A patch of protein surface that mixes exposed tryptophans, open loop backbone and charges of both signs asks several things of a binder: it must cover nonpolar groups while leaving polar ones access to water or a partner. Here the patch belongs to an N-acetyltransferase from Hyphomicrobiales, and the binder is a nanobody.

Target sequence: MHARTIHAENCHLDWLLAHDRHAPEQWIRRCLSLGEYIIAELEGEPAGLLRFSWFWGTIPFMDLIMVLPDRRRSGIGTALFRHWEAAMRDAGATLLMTSSQADEAEPQAWHRRNGFRDAGSVSFGHLQPVAEVFLVKDLR

Starting nanobody: EVQLVESGGGQVETGGSLRLSCQASGSISSIRRSAWFRQRPGKEREFVATIAANGNIKTYGSSVKGRFTISRDNAKSTVYLQMNSLKPEDTAVYYCYAMLSHGESWGQGTQVTVSS

Structure prediction before any mutation:
């Protein structure tokens, strides 16, 4: 089973609106127009996404990585991450960043397996009672 | 409070080259990334290339990678788009864009026409 990873284009908008449940519609449209989505496809059908942004304009930040539930544990998440890491390294980035909630051990373990290390945490108080752990990967 | 003015558009034959310029003025220290977008006839606006304010980190749309080069000259507050090996499909209005510490700014656009 071979996932194809590509930067998303306008033809992917409807799928992104249906499956990216962690951002409002105007943010999804903005990220798509800025080239800040990667799609994984199996046999021409979308199976996962990676949305990213530019922290301080210089640090690629992985906002979301999501694989459809029936496609998980088939290497699609790793393919999305590898595509993104390669694209950011080719662009000249020297550090990657991401985050997850402190009580989400499996996502944190996955990030560490992909070479991230913990870089601190932030409390958002009433907005998010569980602290957010930030992780970084040095690309030098 | 950041103004962007594009120049360098025009008409060129297939296989030719053009260099677009985007000069920024105003609160230019607030610029975090700059970019070029284009809107082809009958299509939605799409990104072409982006560059970090320090000039070190660049990204390109898949249809232009290898043919277009984004760069900046910080002393002149100017971002460039060198467009080589132009194709009729590159015909579009090209817009300069800046991501600011708070907000964004767009230029008015410059027409590029590639004739066969």
């Amino acid at each position: 089973m071979h996932a194809r990873t590509i930067h998303a284009e306008n033809c992917h908008l409807d799928w992104l609106l249906a499956h990216d449940r962690h951002a409002p519609e105007q943010w999804i449209r903005r990220c798509l127009s800025l080239g800040e989505y990667i799609i994984a496809e199996l046999e021409g059908e979308p199976a996962g996404l990676l949305r990213f942004s530019w922290f301080w304009g210089t640090i690629p930040f992985m906002d979301l990585i999501m694989v459809l539930p029936d496609r998980r544990r088939s290497g699609i998440g790793t393919a999305l991450f590898r595509h993104w890491e390669a694209a950011m390294r080719d662009a000249g980035a020297t550090l990657l960043m991401t985050s997850s909630q402190a009580d989400e051990a499996e996502p944190q373990a996955w990030h560490r397996r992909n070479g991230f290390r913990d870089a601190g945490s932030v409390s958002f108080g009433h907005l998010q009672p569980v602290a957010e752990v930030f992780l970084v990967k040095d690309l030098r | 409070e950041v103004q962007l003015v594009e120049s360098g558009g025009g008409q060129v034959e297939t296989g030719g080259s053009l260099r677009l310029s985007c000069q920024a003025s105003g609160s230019i220290s607030s610029i975090r990334r700059s970019a070029w977008f284009r809107q082809r006839p009958g299509k939605e606006r799409e990104f072409v290339a982006t560059i970090a304010a320090n000039g070190n980190i660049k990204t390109y749309g898949s249809s232009v990678k290898g043919r277009f080069t984004i760069s900046r000259d910080n002393a002149k507050s100017t971002v460039y788009l060198q467009m080589n090996s132009l194709k009729p499909e590159d015909t579009a209005v090209y817009y300069c864009y800046a991501m600011l510490s708070h907000g964004e700014s767009w230029g008015q656009g410059t027409q590029v026409t590639v004739s066969s």

All structures and binding effects here are computed predictions, not laboratory measurements. Numbering is sequential along each chain and follows no antibody scheme. Each candidate edits the parent sequence, meaning the best nanobody so far.

## Candidate 1: N54→S and K58→F

In CDR2, N54 grazes target T58, and K58 makes a backbone-to-backbone hydrogen bond with target A91. Is this pair of edits a gain or a loss for binding?

A large predicted loss. The nanobody cannot be placed reliably, so no contacts show which edit is responsible.

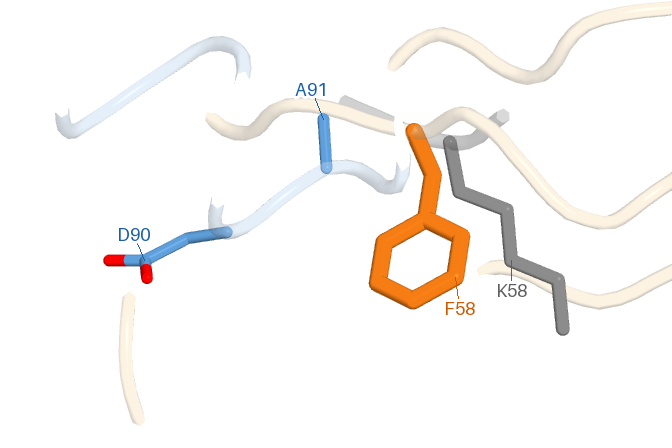
K58→F beside target D90 and A91, with the old side chain gray, the new one orange and target residues blue. Here and below, any dashes link polar atoms that lie close in one sampled model; the text counts only contacts that most of the models share.

## Candidate 2: M99→E

M99, in CDR3, only brushes target W54. Does glutamate here sacrifice binding strength?

No, predicted strength improves. E99 forms a salt bridge with target R30. Binder R33 gains one with target E36, while coming close to the like charge of target R30. Binder R33 also loses its hydrogen bond to the target G57 backbone, and binder Y97 stops packing against target L34. The new charge pairs probably outweigh these costs. M99→E joins the parent sequence.

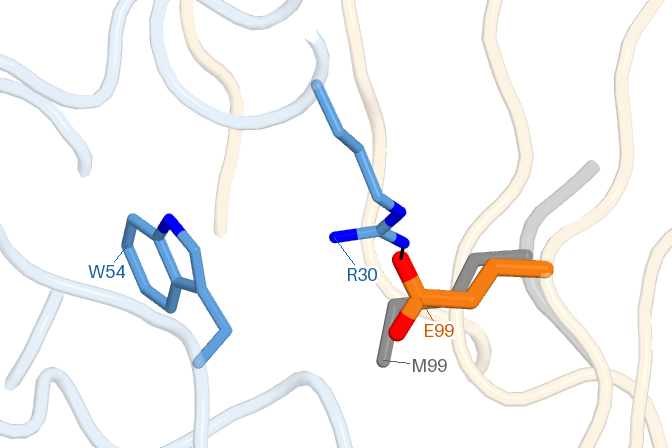
M99→E with target R30 and W54.

## Candidate 3: R33→G and I57→L

R33, in CDR1, pairs with target E36 and rests against target W54 and G57. I57, in CDR2, nestles among target W54, T58, A91, G92 and A93. What is the verdict on editing both?

Highly detrimental, as modelled, and no dependable binding arrangement emerges. Glycine removes a side chain and leucine moves a branch point, but this candidate cannot separate their effects.

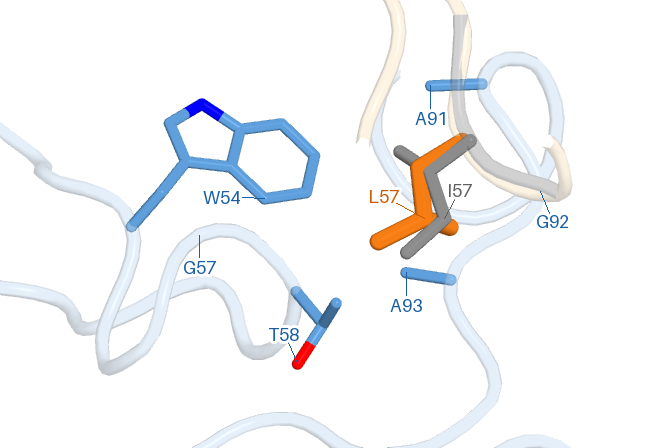
I57→L, overlaid on the parent's pose, near target W54, T58 and A91 to A93.

## Candidate 4: T59→S

T59, in CDR2, lies against target W54. How would you characterise the impact of serine on the bound state?

The modelled bound state is greatly destabilised, and its geometry becomes uncertain. Serine keeps the hydroxyl but lacks threonine's methyl group, which may be needed to meet the tryptophan or steady the nanobody's backbone.

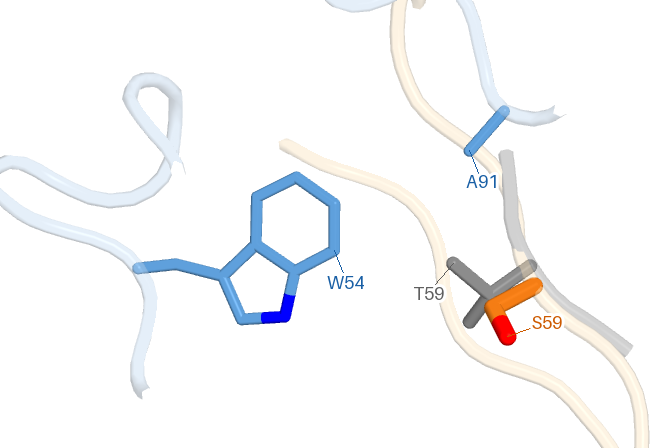
T59→S with target W54 and A91.

## Candidate 5: I57→L

Binder I57 contacts target W54, T58 and A91 to A93. Does leucine, on its own, reduce binding to the target?

Yes, predicted binding falls sharply, with no convincing placement. Since the two residues are isomers, shape is the likely issue: isoleucine branches nearer the backbone and fills space differently.

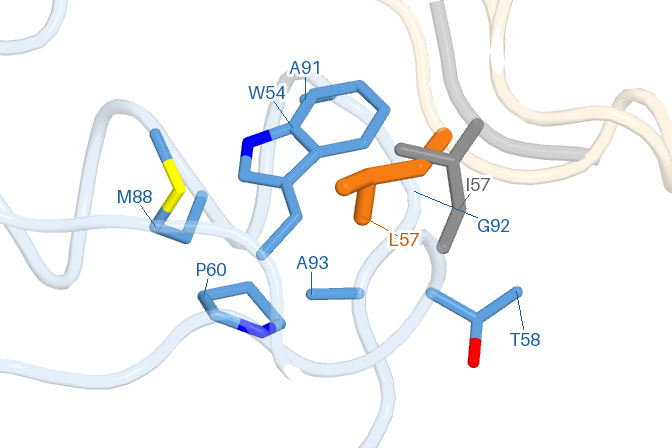
I57→L among target W54, T58, P60, M88 and A91 to A93.

## Candidate 6: R33→N

Binder R33 bridges to target E36 and lies along target W54 and G57. What would you expect asparagine to do to binding strength?

It is predicted to weaken it greatly, leaving the complex ill defined. A short, neutral amide probably replaces neither arginine's reach nor its charge.

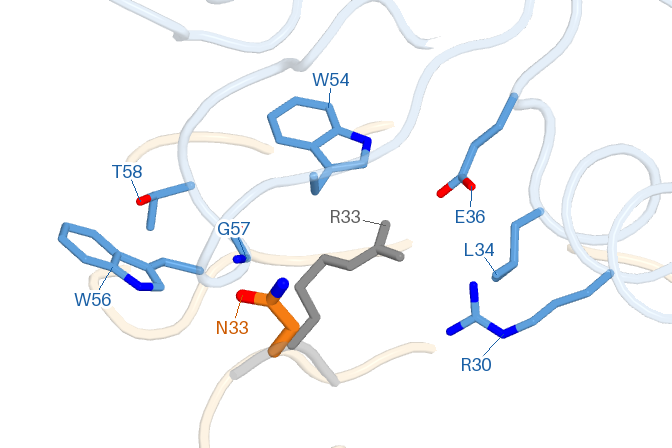
R33→N, overlaid on the parent's pose, near target R30, E36, W54 and G57.

## Candidate 7: R33→F

Besides its salt bridge, binder R33 touches the aromatic target residue W54. Is phenylalanine a gain or a loss?

A heavy loss in the prediction, which finds no trustworthy docking position. Whatever a ring offers the tryptophan apparently cannot replace a flexible, charged chain.

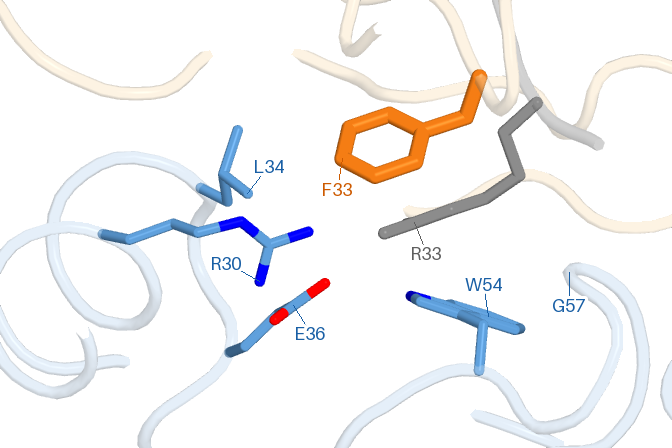
R33→F with target R30, L34, E36, W54 and G57.

## Candidate 8: N56→K and I57→Q

In CDR2, N56 skims target A91 and G92, while I57 presses on both and on target W54, T58 and A93. Do these edits sacrifice binding strength?

No, computed strength improves. Q57 keeps the packing against target W54 and T58 and trades the rest for a hydrogen bond to the target G92 backbone. K56 makes the same light contacts as N56. Satisfying an exposed backbone group is a plausible benefit, although neither edit can be credited alone. Both enter the parent sequence, alongside E99.

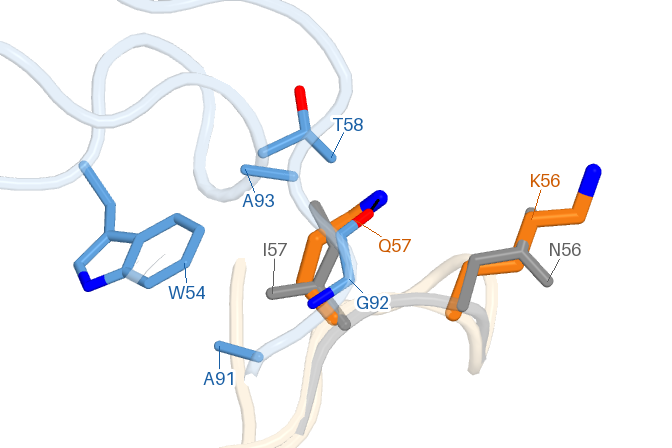
N56→K and I57→Q with target W54, T58 and A91 to A93.

## Candidate 9: K56→N and E99→I

Binder K56 lightly touches target A91 and G92, and binder E99 pairs with target R30. What is the verdict on these edits?

Strongly detrimental to predicted binding, with no reliable complex. Isoleucine cannot form the salt bridge, which is a likely cause, but the reversion at position 56 may contribute.

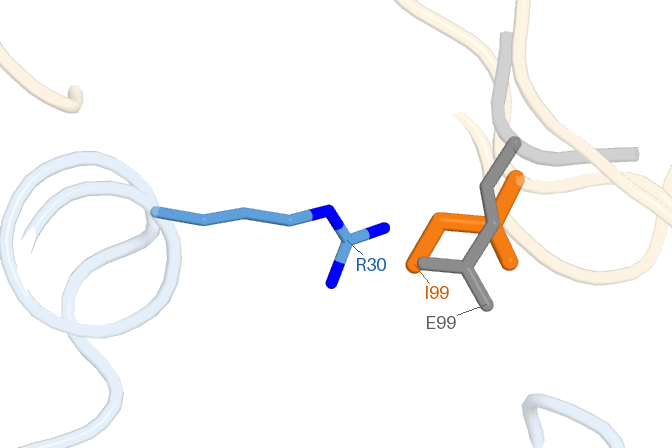
E99→I with target R30.

## Candidate 10: R33→V

Binder R33 reaches target E36, W54 and G57. How does valine affect the bound state?

The computed bound state is severely destabilised, and the nanobody's position is unclear. Valine has no charge and is probably too short to span these contacts.

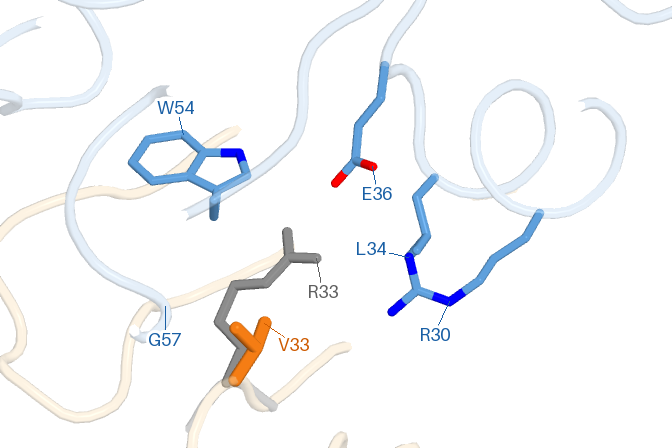
R33→V, overlaid on the parent's pose, near target R30, E36 and W54.

## Candidate 11: R32→N and K58→D

R32, in CDR1, leans on target W56, and binder K58 bonds through its backbone to target A91. Do these edits reduce binding?

Yes, predicted binding declines. N32 only grazes target W56 and G57, while D58 keeps the backbone bond. Binder R33 regains its hydrogen bond to target G57 and escapes target R30, but loses its bridge to target E36. Thinner tryptophan packing and the lost charge pair may both matter, and neither edit is isolated.

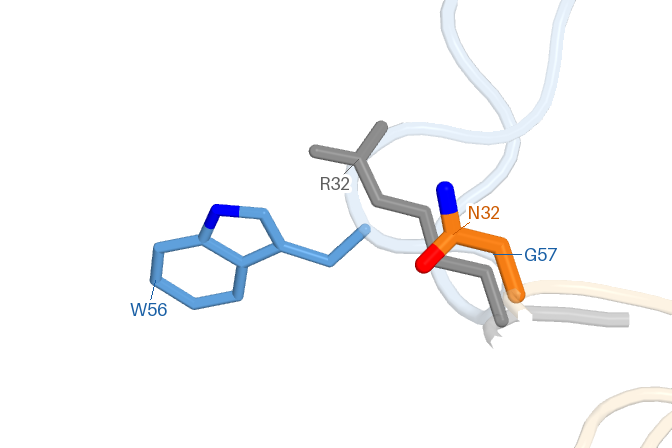
R32→N with target W56 and G57.

## Candidate 12: R33→L

Binder R33 combines packing against target W54 and G57 with attraction to target E36. What would you expect from leucine?

Much weaker predicted binding, with no settled arrangement. Leucine may mimic arginine's hydrocarbon stem, but it lacks the charged tip.

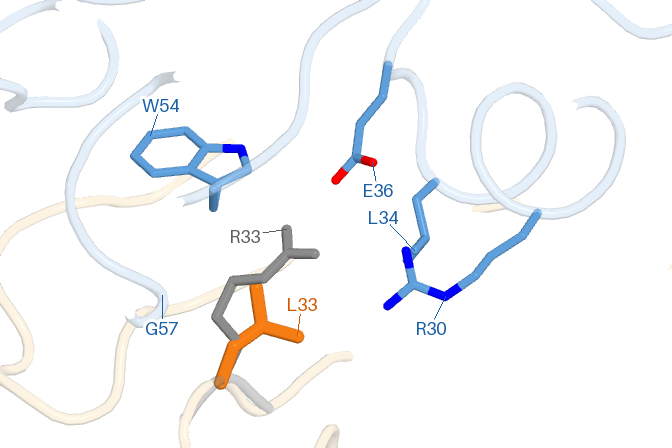
R33→L, overlaid on the parent's pose, near target E36, W54 and G57.

## Candidate 13: A52→S

A52, in CDR2, makes glancing contact with target G57 and T58. Is serine a gain or a loss?

Seemingly neither; the prediction is a wash. S52 brushes the same residues, suggesting that its hydroxyl fits but adds little. The parent sequence keeps alanine.

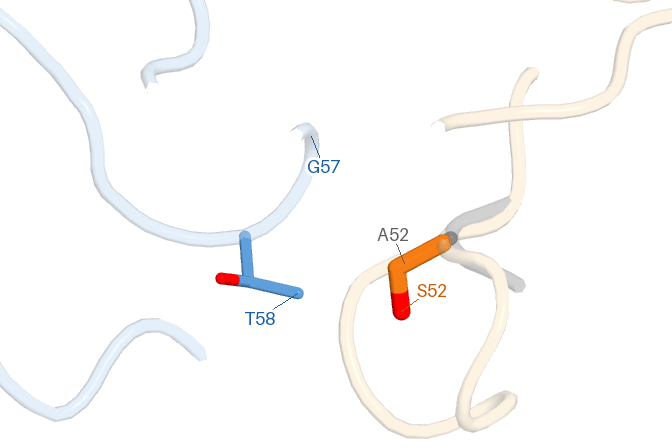
A52→S with target G57 and T58.

## Candidate 14: R32→Y and R33→M

Binder R32 rests on target W56, and binder R33 meets target E36, W54 and G57. Does replacing both sacrifice binding strength?

Yes, much of the predicted strength is sacrificed, and the interface is too uncertain to read. Methionine is flexible but cannot form a salt bridge, though the tyrosine could also be at fault.

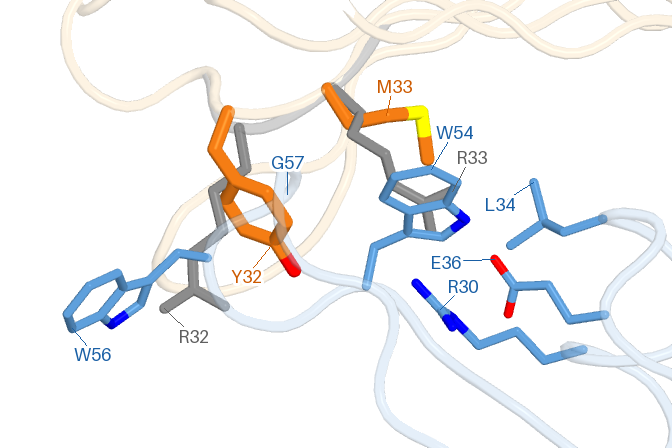
R32→Y and R33→M, overlaid on the parent's pose, near target E36, W54 and W56.

## Candidate 15: Q57→L

Binder Q57 sits against target W54 and T58 and hydrogen bonds to the target G92 backbone. What is the verdict on leucine in this setting?

Very detrimental, by prediction. L57 contacts target W54, T58, G92 and A93, but the hydrogen bond is gone. Packing also disappears between binder R33 and target G57, and between framework F47 and target G35. Because leucine also loses to nonpolar isoleucine, poor shape probably matters as well as the missing bond.

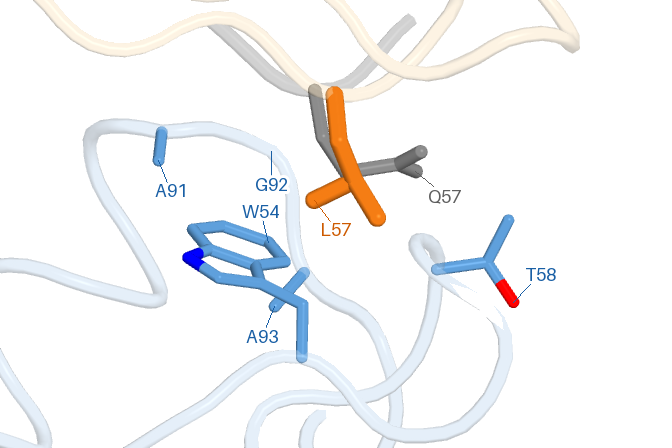
Q57→L with target W54, T58 and A91 to A93.

## Candidate 16: R33→W

Binder R33 lies by target W54 and G57, near both target R30 and E36. How would you characterise tryptophan's impact on the bound state?

The modelled bound state is strongly destabilised, with no credible placement. The rigid, neutral ring gives up the salt bridge and may crowd the site.

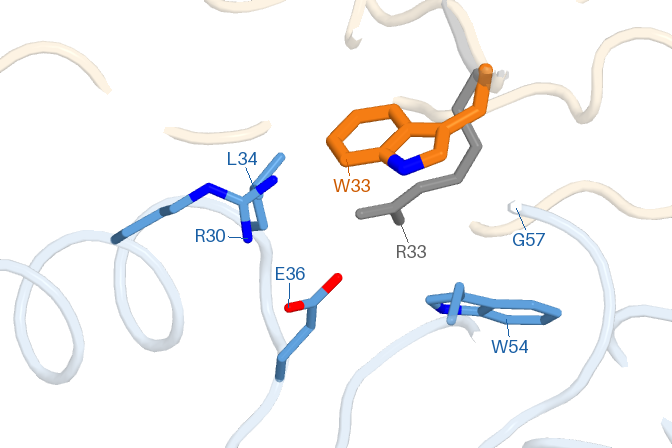
R33→W, overlaid on the parent's pose, near target R30, E36 and W54.

## Candidate 17: R32→L and Q57→H

Binder R32 contacts target W56, while binder Q57 engages target W54, T58 and G92. Do these edits reduce binding?

Yes, computed binding drops steeply, leaving no dependable contacts to inspect. Histidine may fit poorly where glutamine sits, or leucine may cover the tryptophan less well than arginine.

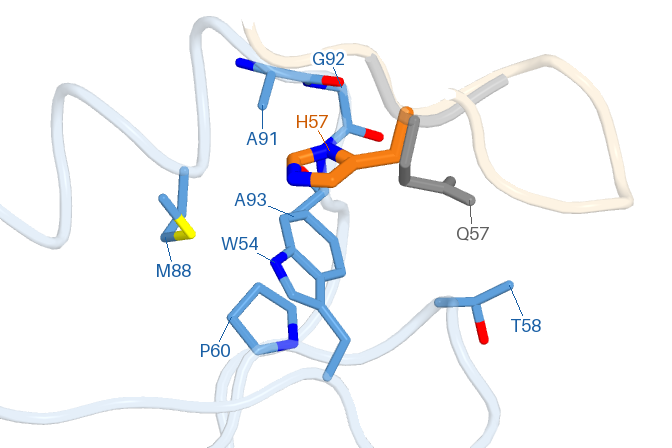
Q57→H, overlaid on the parent's pose, near target W54, T58 and G92.

## Candidate 18: E99→P

Binder E99 forms a salt bridge with target R30. What would you expect proline to do to binding strength?

It is predicted to weaken it greatly. P99 scarcely reaches target R30. Binder Y97 regains its packing against target L34, and binder R33 is no longer close to target R30, yet these changes do not compensate. The lost salt bridge is the likely cause, perhaps compounded by proline's constraint on the backbone.

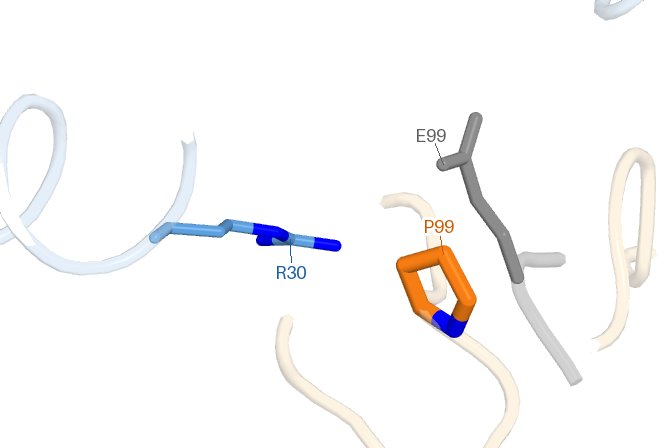
E99→P with target R30.

## What this target wants

The best design is candidate 8, carrying N56→K, I57→Q and M99→E. Its predicted binding is far better than the starting nanobody's, although confidence in its interface is only moderate.

Final sequence: EVQLVESGGGQVETGGSLRLSCQASGSISSIRRSAWFRQRPGKEREFVATIAANGKQKTYGSSVKGRFTISRDNAKSTVYLQMNSLKPEDTAVYYCYAELSHGESWGQGTQVTVSS

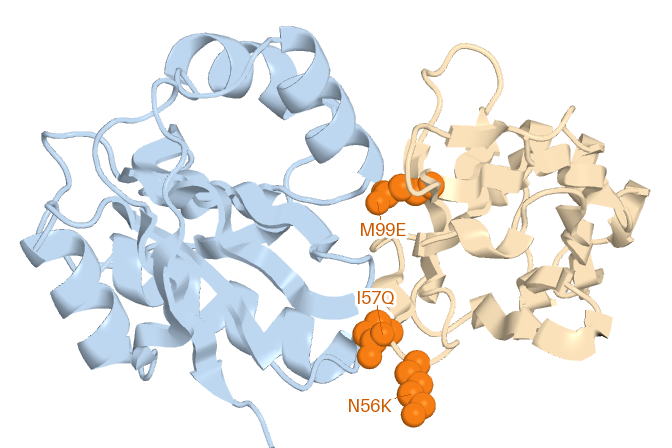
The final complex, with the target pale blue, the binder pale orange and side chains that differ from the start as orange spheres.

The predictions favor two complementary charge pairs: glutamate at binder position 99 facing target R30, and arginine at binder position 33 reaching target E36 while packing against target W54. Around that same tryptophan, they favor threonine at binder position 59 and glutamine at 57, which also bonds to the target backbone. Glutamine's advantage over isoleucine is seen only together with K56.

Binder R32 covers target W56, and the backbone of binder K58 bonds to target A91, though neither position is edited alone. Framework F37 and F47 cover target S33 to G35, and framework K65 pairs with target D90, but no edit tests these three.

The predictions argue against neutral replacements for binder R33, whether small, aliphatic or aromatic, and against leucine at 57, serine at 59 or giving up the acid at 99. At this site they reward matched charge and precise shape more than added hydrophobicity.